# Editing a minibinder against an Archaeoglobus nucleotidyltransferase domain-containing protein

Target sequence: MTTDVRAHTVDESEREKIVKKLTEVLRGKEEVIFAYLHGSFLTGNFRDVDVAVYLTESKDVSYELNLEVELKEILKLPVDVRILNSAPLSFRFNVIKNGLILFSRDERARSEFESKTISEYHDFAYFRKRYRREALGI

Starting binder, 89 residues: DPLRRYIARRFGPYFRGERPLTLDAARDFLLFHFGDDDDDLEEYLALSAAEVRRLFNEPKTQKAVRIAAAMAGVDLDLDDFLARVRAAQ

Predicted complex (target, then binder):
Amino acid sequence: MTTDVRAHTVDESEREKIVKKLTEVLRGKEEVIFAYLHGSFLTGNFRDVDVAVYLTESKDVSYELNLEVELKEILKLPVDVRILNSAPLSFRFNVIKNGLILFSRDERARSEFESKTISEYHDFAYFRKRYRREALGI
Amino acid sequence: DPLRRYIARRFGPYFRGERPLTLDAARDFLLFHFGDDDDDLEEYLALSAAEVRRLFNEPKTQKAVRIAAAMAGVDLDLDDFLARVRAAQ
């Protein structure tokens, strides 16, 4: 995995160039329907450029690893790629809440993905509070 | 009971060994049982494998596992479950 312990910092101009290049590369991949940038790259110092992609169909971890290698060569920065199609609920919700959309070629698909994830997370949070109160006594 | 049905649907497959217990699934379990509000979301998503294993060795976590399994209607072998957490990827 992309566990580069060295933190990176870029100024606003460099950040914009990275975002633009990342968008250009991902938009050129027909299987990528939409993509988000997320994680600490958006907020300051970062170890990886964190990318989440939604694909025409779910793929295995080899797709993530191959794309990470390609993007690292292009950006000259460590990149972490996650596929959203079957990602855990909390990860999907985090990307929606705190991420930056890079592009979308199908806004209906993206809207449906986001609505479903938000609805699922609201159930998660509701039952979390009930469970803690009723089963754990908190 | 909607709570029991939610727990059974959400975690039952992992308790019964029907779904692989990935590191992400273990993080989701910890977030569900111990995360406060949405502010903990990124913290739990960032837990390393070592941190997850450490947390599952804590008595309070193991108690939460037994309670959730009981709510899901699963007669859980806790030692087997913890072994799967240690192997999670």

The site on this Archaeoglobus protein is mostly helical. One patch includes Leu89, Ser90, Phe91, Phe93 and Asn94, with Pro88 in a loop and Arg82 on a strand. The other runs from Tyr121 to Leu136 and mixes aromatics (Phe124, Phe127, Tyr131) with charged residues (Asp123, Arg128, Arg130, Arg132, Glu134). The binder meets them with helices 1, 2, 3 and 5 and a short loop.

All structures and binding effects here are computed predictions, not measurements. Each mutant is one edit to the template, meaning the best binder so far, and is compared with it.

## 1. L41Q

Under L41Q, predicted binding to the target is far worse. Leu41, in binder helix 3, packs against the target's Ser90, Phe93 and Asn94. Glutamine gives that up and hydrogen bonds to target Tyr121 instead. The likely lesson is that a polar contact does not pay for removing a hydrophobic side chain from beside Phe93.

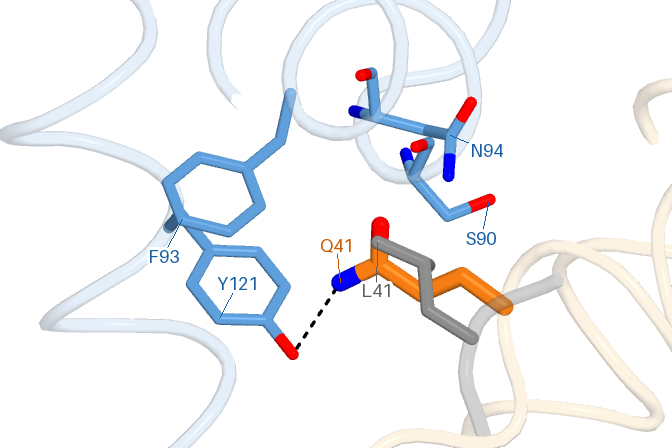
L41Q near target Ser90, Phe93, Asn94 and Tyr121, with the old side chain gray, the new one orange and target residues blue. In every panel, a dashed line is a polar contact in that particular model; the discussion ignores those that don't recur across predictions.

## 2. H33M

With H33M, the binder is expected to bind more tightly. His33, in helix 2, packs against and hydrogen bonds to target Tyr131, and has a backbone hydrogen bond with target Arg132. Methionine keeps only the packing, and the binder's Leu31 and Phe32 also lose their backbone bonds to Arg132.

Meanwhile, binder Ala68 reaches Tyr131, Ile67 moves from Tyr131 to target Ala135, and Tyr6 picks up target Phe124. A flexible, nonpolar side chain may let the helices settle better around these aromatics. H33M joins the template.

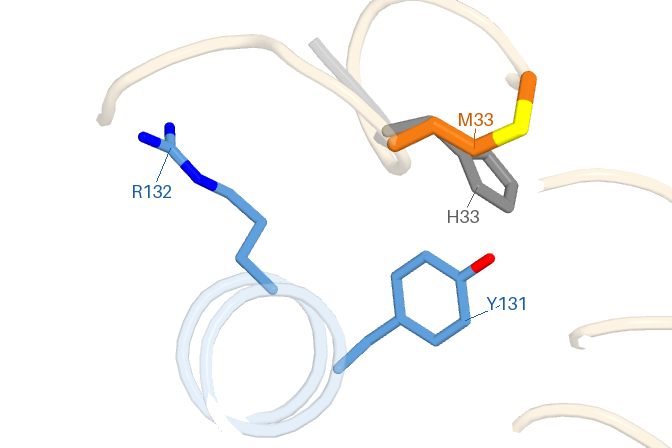
H33M with target Tyr131 and Arg132.

## 3. F32M

When F32M is introduced, the modelled complex is weaker. Phe32, in helix 2, lies against the target's Phe124, Phe127, Arg128 and Tyr131. Methionine holds the others but loses Tyr131. Binder Ile7 also loses Tyr131, and Ile67 comes off target Ala135. Hydrophobicity alone seems insufficient here, probably because a broad, flat ring spans this aromatic cluster better.

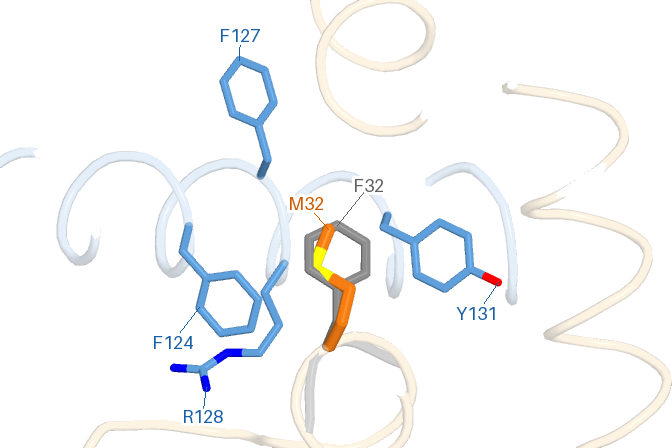
F32M among target Phe124, Phe127, Arg128 and Tyr131.

## 4. P2E

Under P2E, predicted binding is essentially unaffected. Pro2, at the start of helix 1, rests on target Phe127. Glutamate keeps that contact and adds a salt bridge to target Arg130, while binder Arg10 and Ile67 lose their contacts with target Phe124 and Ala135, respectively. Those losses may offset the bridge, or an ion pair near the chain end may be worth little. Pro2 stays.

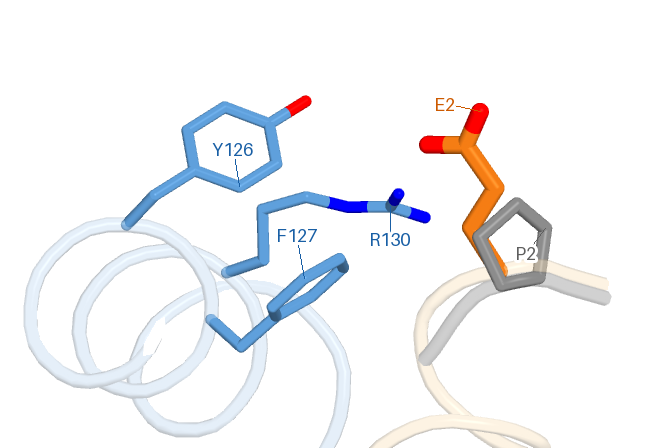
P2E beside target Tyr126, Phe127 and Arg130.

## 5. F34L

With F34L, the binder is expected to bind about as tightly as the template. Position 34, in helix 2, meets target Arg132 through a backbone hydrogen bond, which is present with either residue. The ring does not appear to be needed for the interface, but replacing it gains nothing.

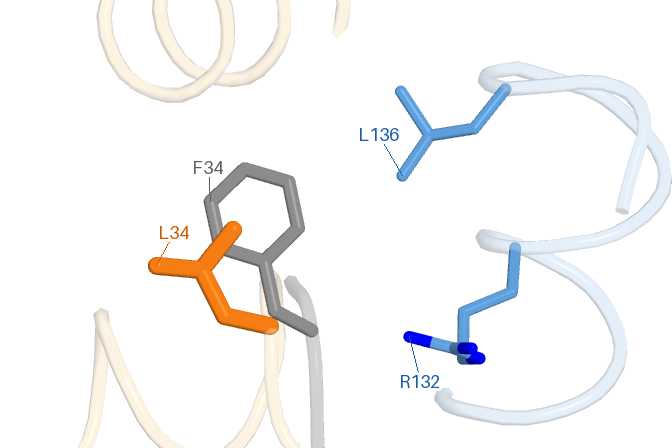
F34L with target Arg132 and Leu136.

## 6. D36K

When D36K is introduced, the computed complex is hardly different. Asp36 sits in the loop after helix 2. It forms a salt bridge with target Arg132 in the starting model, but in this template it only grazes Arg128 and Arg132, as does lysine. Reversing a charge next to arginines could be costly, so the tolerance suggests a loosely engaged position.

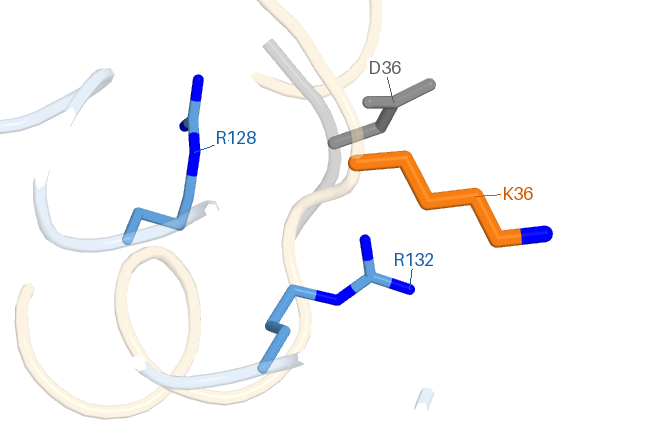
D36K near target Arg128 and Arg132.

## 7. D28E

Under D28E, predicted binding is better. Asp28, in helix 2, hydrogen bonds to target Ser90. Glutamate bonds to the backbone of Ser90 and also packs against Ser90 and target Phe124. The extra methylene plausibly gives the carboxylate a better reach while adding nonpolar contact between the two patches of the site. The template now carries H33M and D28E.

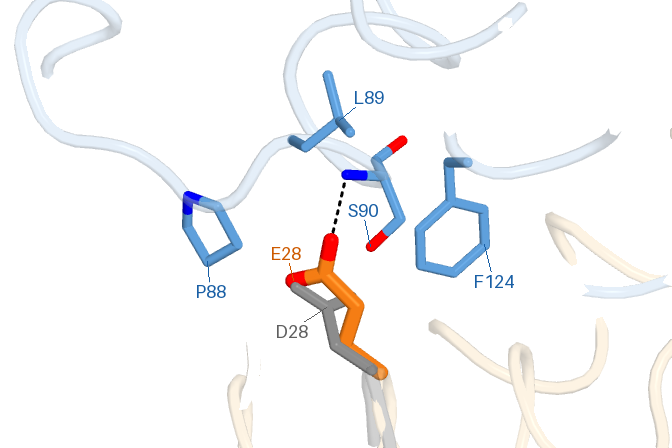
D28E with target Pro88, Leu89, Ser90 and Phe124.

## 8. F32S

With F32S, the binder is expected to bind far less tightly. Serine still touches target Phe124 and Arg128, but cannot reach Phe127 or Tyr131 as the ring does. Binder Glu28 loses Phe124, and Ile67 shifts from target Ala135 to Leu136. A small polar residue probably leaves a gap in the aromatic cluster and puts a hydroxyl in greasy surroundings.

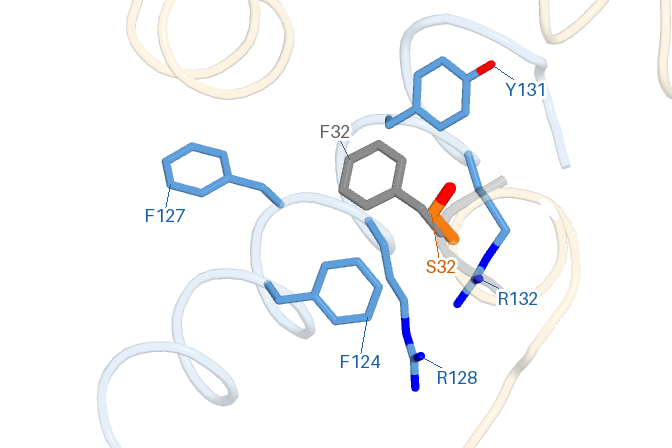
F32S with target Phe124, Phe127, Arg128, Tyr131 and Arg132.

## 9. V65I

When V65I is introduced, the modelled complex is about as tight as before. Val65, in helix 5, only brushes target Tyr131, and isoleucine makes no consistent contact with the target. The added carbon apparently has no target surface to bury, so Val65 stays.

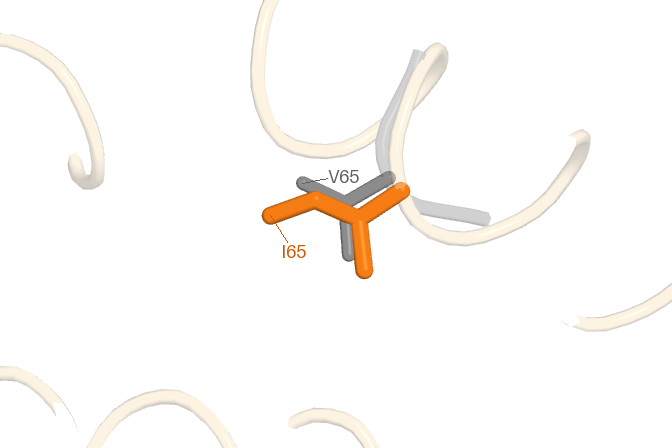
V65I, with no target residue close enough to be drawn.

## 10. G35D

Under G35D, predicted binding barely changes. Gly35, in the loop after helix 2, has a backbone hydrogen bond with target Arg132; with aspartate, the partner becomes target Arg128. Binder Asp36 now packs against Arg132, and Asp38 packs against and hydrogen bonds to target Tyr121, while Leu41 loses target Ser90. This looks like an even trade between arrangements of the loop, and the edit is not kept.

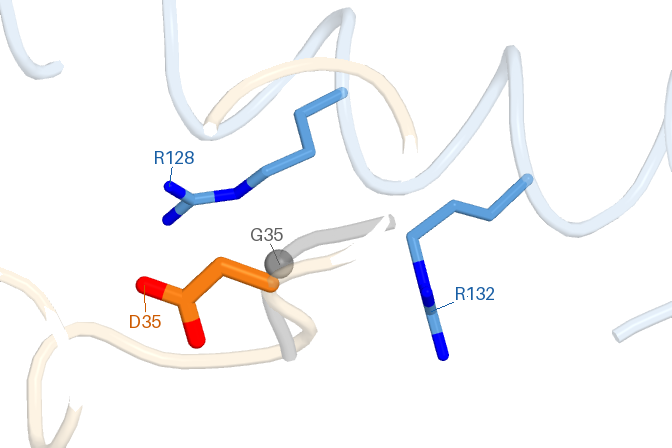
G35D beside target Arg128 and Arg132.

## 11. E28K

With E28K, the binder is expected to bind far less tightly. Glu28 bonds to the backbone of target Ser90 and packs against Ser90 and Phe124. The lysine mutant has no reliably predicted binding position, so its contacts cannot be described. Both aspartate and glutamate can accept a hydrogen bond here, whereas the lysine side chain can only donate and carries the opposite charge. That is a plausible cause, though no structure confirms it.

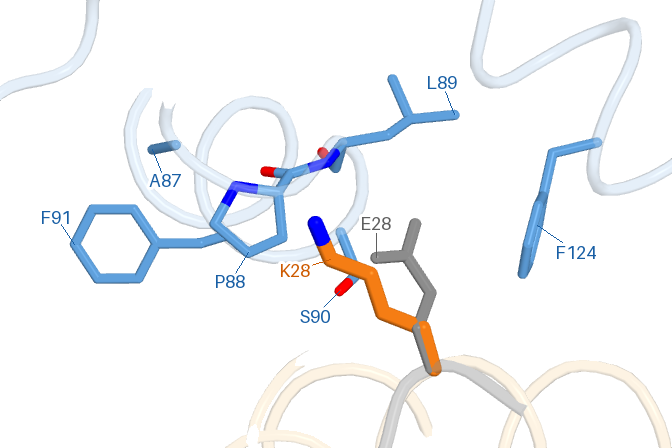
E28K, laid onto the template's pose, with target Ala87, Pro88, Leu89, Ser90, Phe91 and Phe124.

## 12. P2E

When P2E is introduced on the template that now has Glu28, the computed complex is much the same. Glutamate again keeps proline's contact with target Phe127 and adds a salt bridge to Arg130. This time nothing is lost elsewhere, which suggests that the bridge itself adds little.

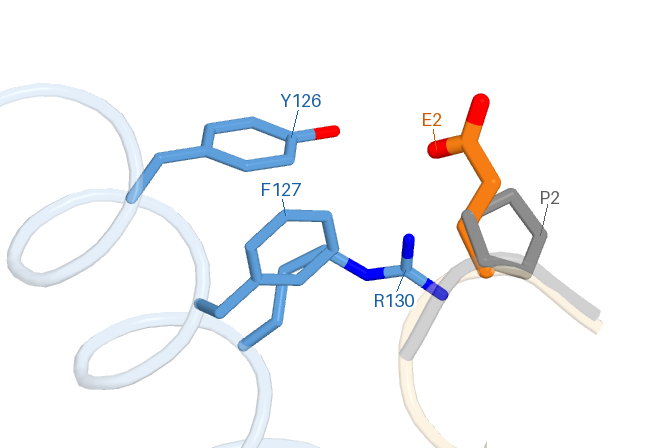
P2E next to target Tyr126, Phe127 and Arg130.

## 13. D24W

Under D24W, predicted binding is worse. Asp24, in helix 2, forms a salt bridge with target Arg82 and packs against target Pro88. Tryptophan lies against both and reaches target Phe91, but the bridge is gone and binder Leu45 loses Phe91. The ring seems to sacrifice a useful charge pair for surface that the binder already covers.

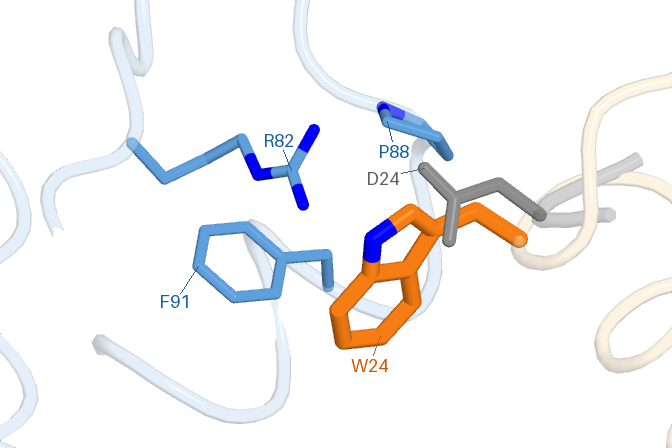
D24W with target Arg82, Pro88 and Phe91.

## 14. Y6W

With Y6W, the binder is expected to bind about as tightly. Tyr6, in helix 1, packs against the target's Asp123, Phe124 and Phe127. Tryptophan loses Asp123 but keeps both phenylalanines. Either aromatic side chain seems able to cover them, and the larger one offers no advantage, so Tyr6 stays.

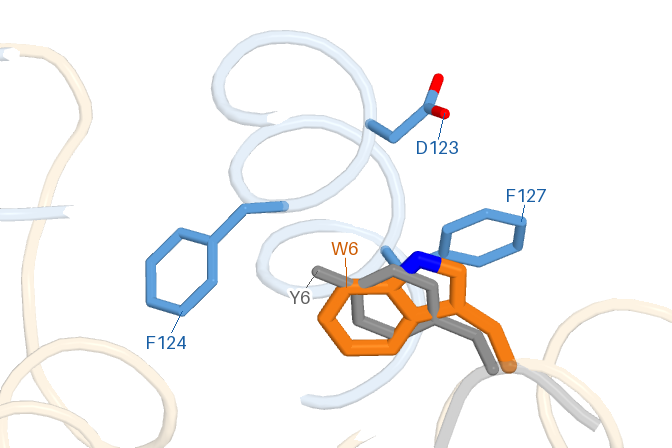
Y6W with target Asp123, Phe124 and Phe127.

## 15. A64L

When A64L is introduced, the modelled complex is no tighter or weaker to speak of. Ala64, in helix 5, has a backbone hydrogen bond with target Tyr131 and touches target Leu136. Leucine keeps the bond and packs against Tyr131 instead of Leu136. Target Glu134 also gains a salt bridge from binder Arg4 and packing from Met71. The contacts do not explain why these additions bring no benefit, and the edit is dropped.

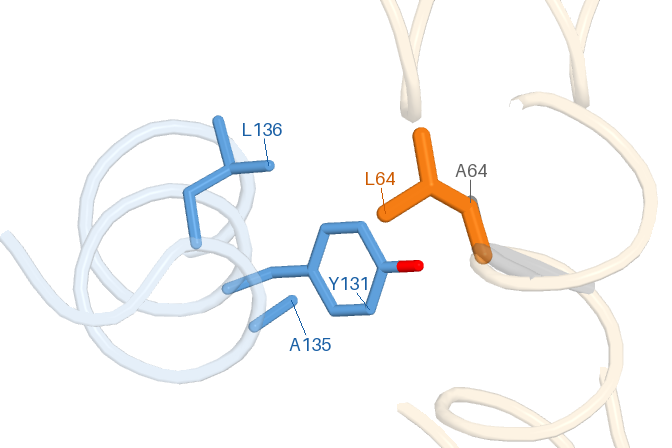
A64L beside target Tyr131, Ala135 and Leu136.

## 16. E42P

Under E42P, predicted binding is essentially unchanged. Glu42, in helix 3, has only marginal contact with target Asn94 and Asn98, and so does proline. Proline often disrupts helices, but this one falls near the start of its helix, where it is more easily accommodated. The template keeps Glu42.

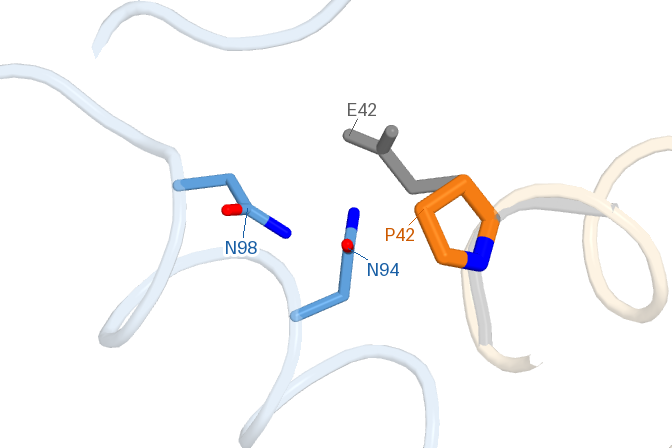
E42P near target Asn94 and Asn98.

## 17. F32A

With F32A, the binder is expected to bind less tightly. Alanine retains target Phe124 but loses Phe127, Arg128 and Tyr131. Binder Glu28 comes off Phe124 and Ile67 off target Ala135, while Leu31 picks up Arg128 and Asp38 forms a salt bridge with target Lys97.

Methionine, serine and alanine all lose Tyr131 and all fall short of phenylalanine. Alanine costs less than serine despite touching less of the target, which hints that polarity carries a penalty on top of the lost bulk.

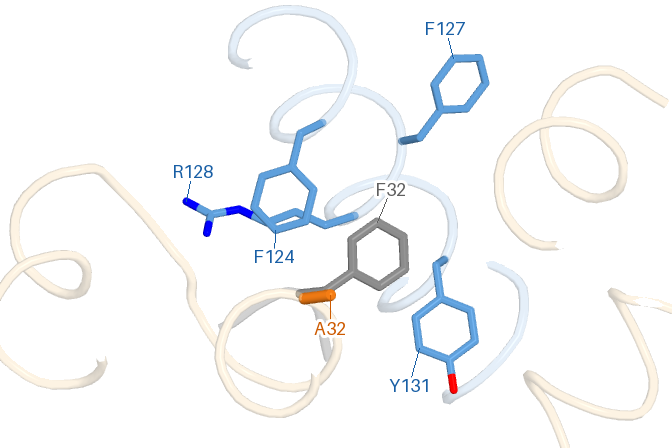
F32A with target Phe124, Phe127, Arg128 and Tyr131.

## 18. Y6R

When Y6R is introduced, the computed complex is much weaker. Arginine turns tyrosine's packing against target Asp123 into a salt bridge and still touches Phe127, but loses Phe124. Since tryptophan keeps Phe124 and drops Asp123 at no evident cost, aromatic cover for the phenylalanines seems to matter more than pairing with the acid.

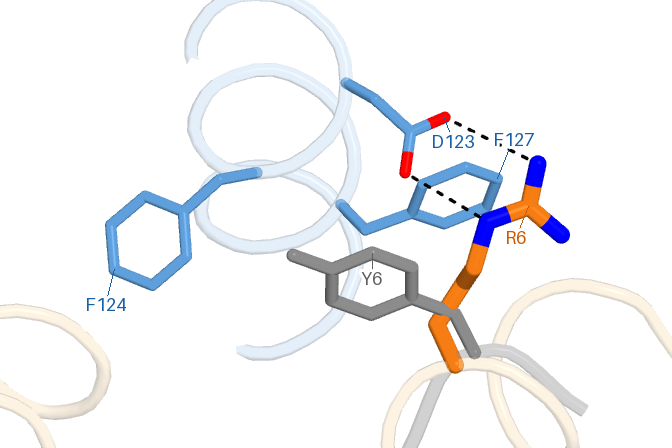
Y6R with target Asp123, Phe124 and Phe127.

## 19. L41Q

Under L41Q, now on the template carrying H33M and D28E, predicted binding is worse. Glutamine again exchanges leucine's packing against target Ser90, Phe93 and Asn94 for a hydrogen bond to Tyr121, and binder Glu28 also loses target Phe124. The penalty is smaller than in the starting design, for reasons the contacts do not show, but both backgrounds favor leucine.

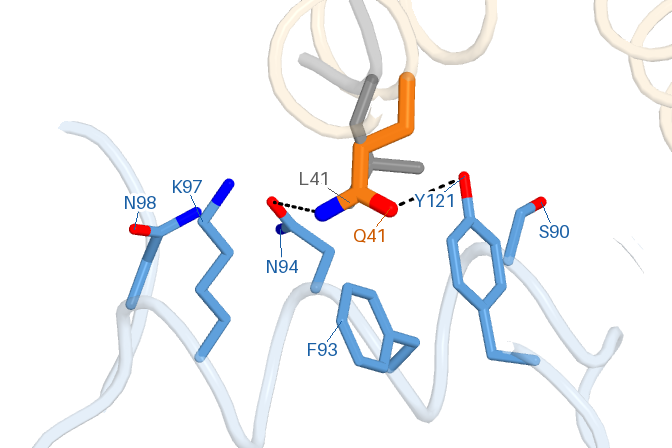
L41Q with target Ser90, Phe93, Asn94, Lys97, Asn98 and Tyr121.

## The best design and what the target wants

The best design is the starting binder plus H33M and D28E. It is predicted to bind far better than the start, and its interface is modelled with confidence.

Final sequence: DPLRRYIARRFGPYFRGERPLTLDAAREFLLFMFGDDDDDLEEYLALSAAEVRRLFNEPKTQKAVRIAAAMAGVDLDLDDFLARVRAAQ

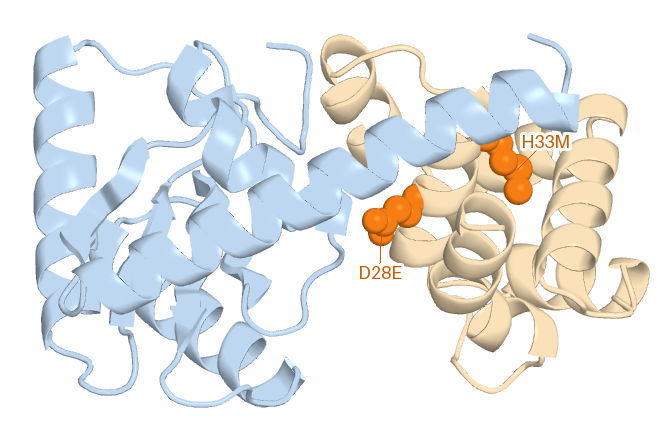
The whole final complex, with the target pale blue, the binder pale orange and the side chains that differ from the start as orange spheres.

The predictions favor aromatic and nonpolar cover for the target's Phe124, Phe127 and Tyr131. On the binder, that means phenylalanine at 32, tyrosine or tryptophan at 6, and methionine over histidine at 33. Leu3, Ile7, Leu31, Ala68 and Met71 also pack against this cluster, though their importance is untested.

On the other patch, the predictions favor leucine at binder position 41 against target Phe93, and acids at two places: glutamate at 28, reaching the backbone of target Ser90, and aspartate at 24, paired with target Arg82. Binder positions 2, 34, 35, 36, 42, 64 and 65 tolerate the edits tried without gaining from them.

The edits to avoid, by these predictions, are a smaller or polar residue at 32, a positive charge at 6 or 28, glutamine at 41 and tryptophan at 24. Be especially wary of giving up hydrophobic packing for a new hydrogen bond or salt bridge, since that trade weakens predicted binding at both 41 and 6.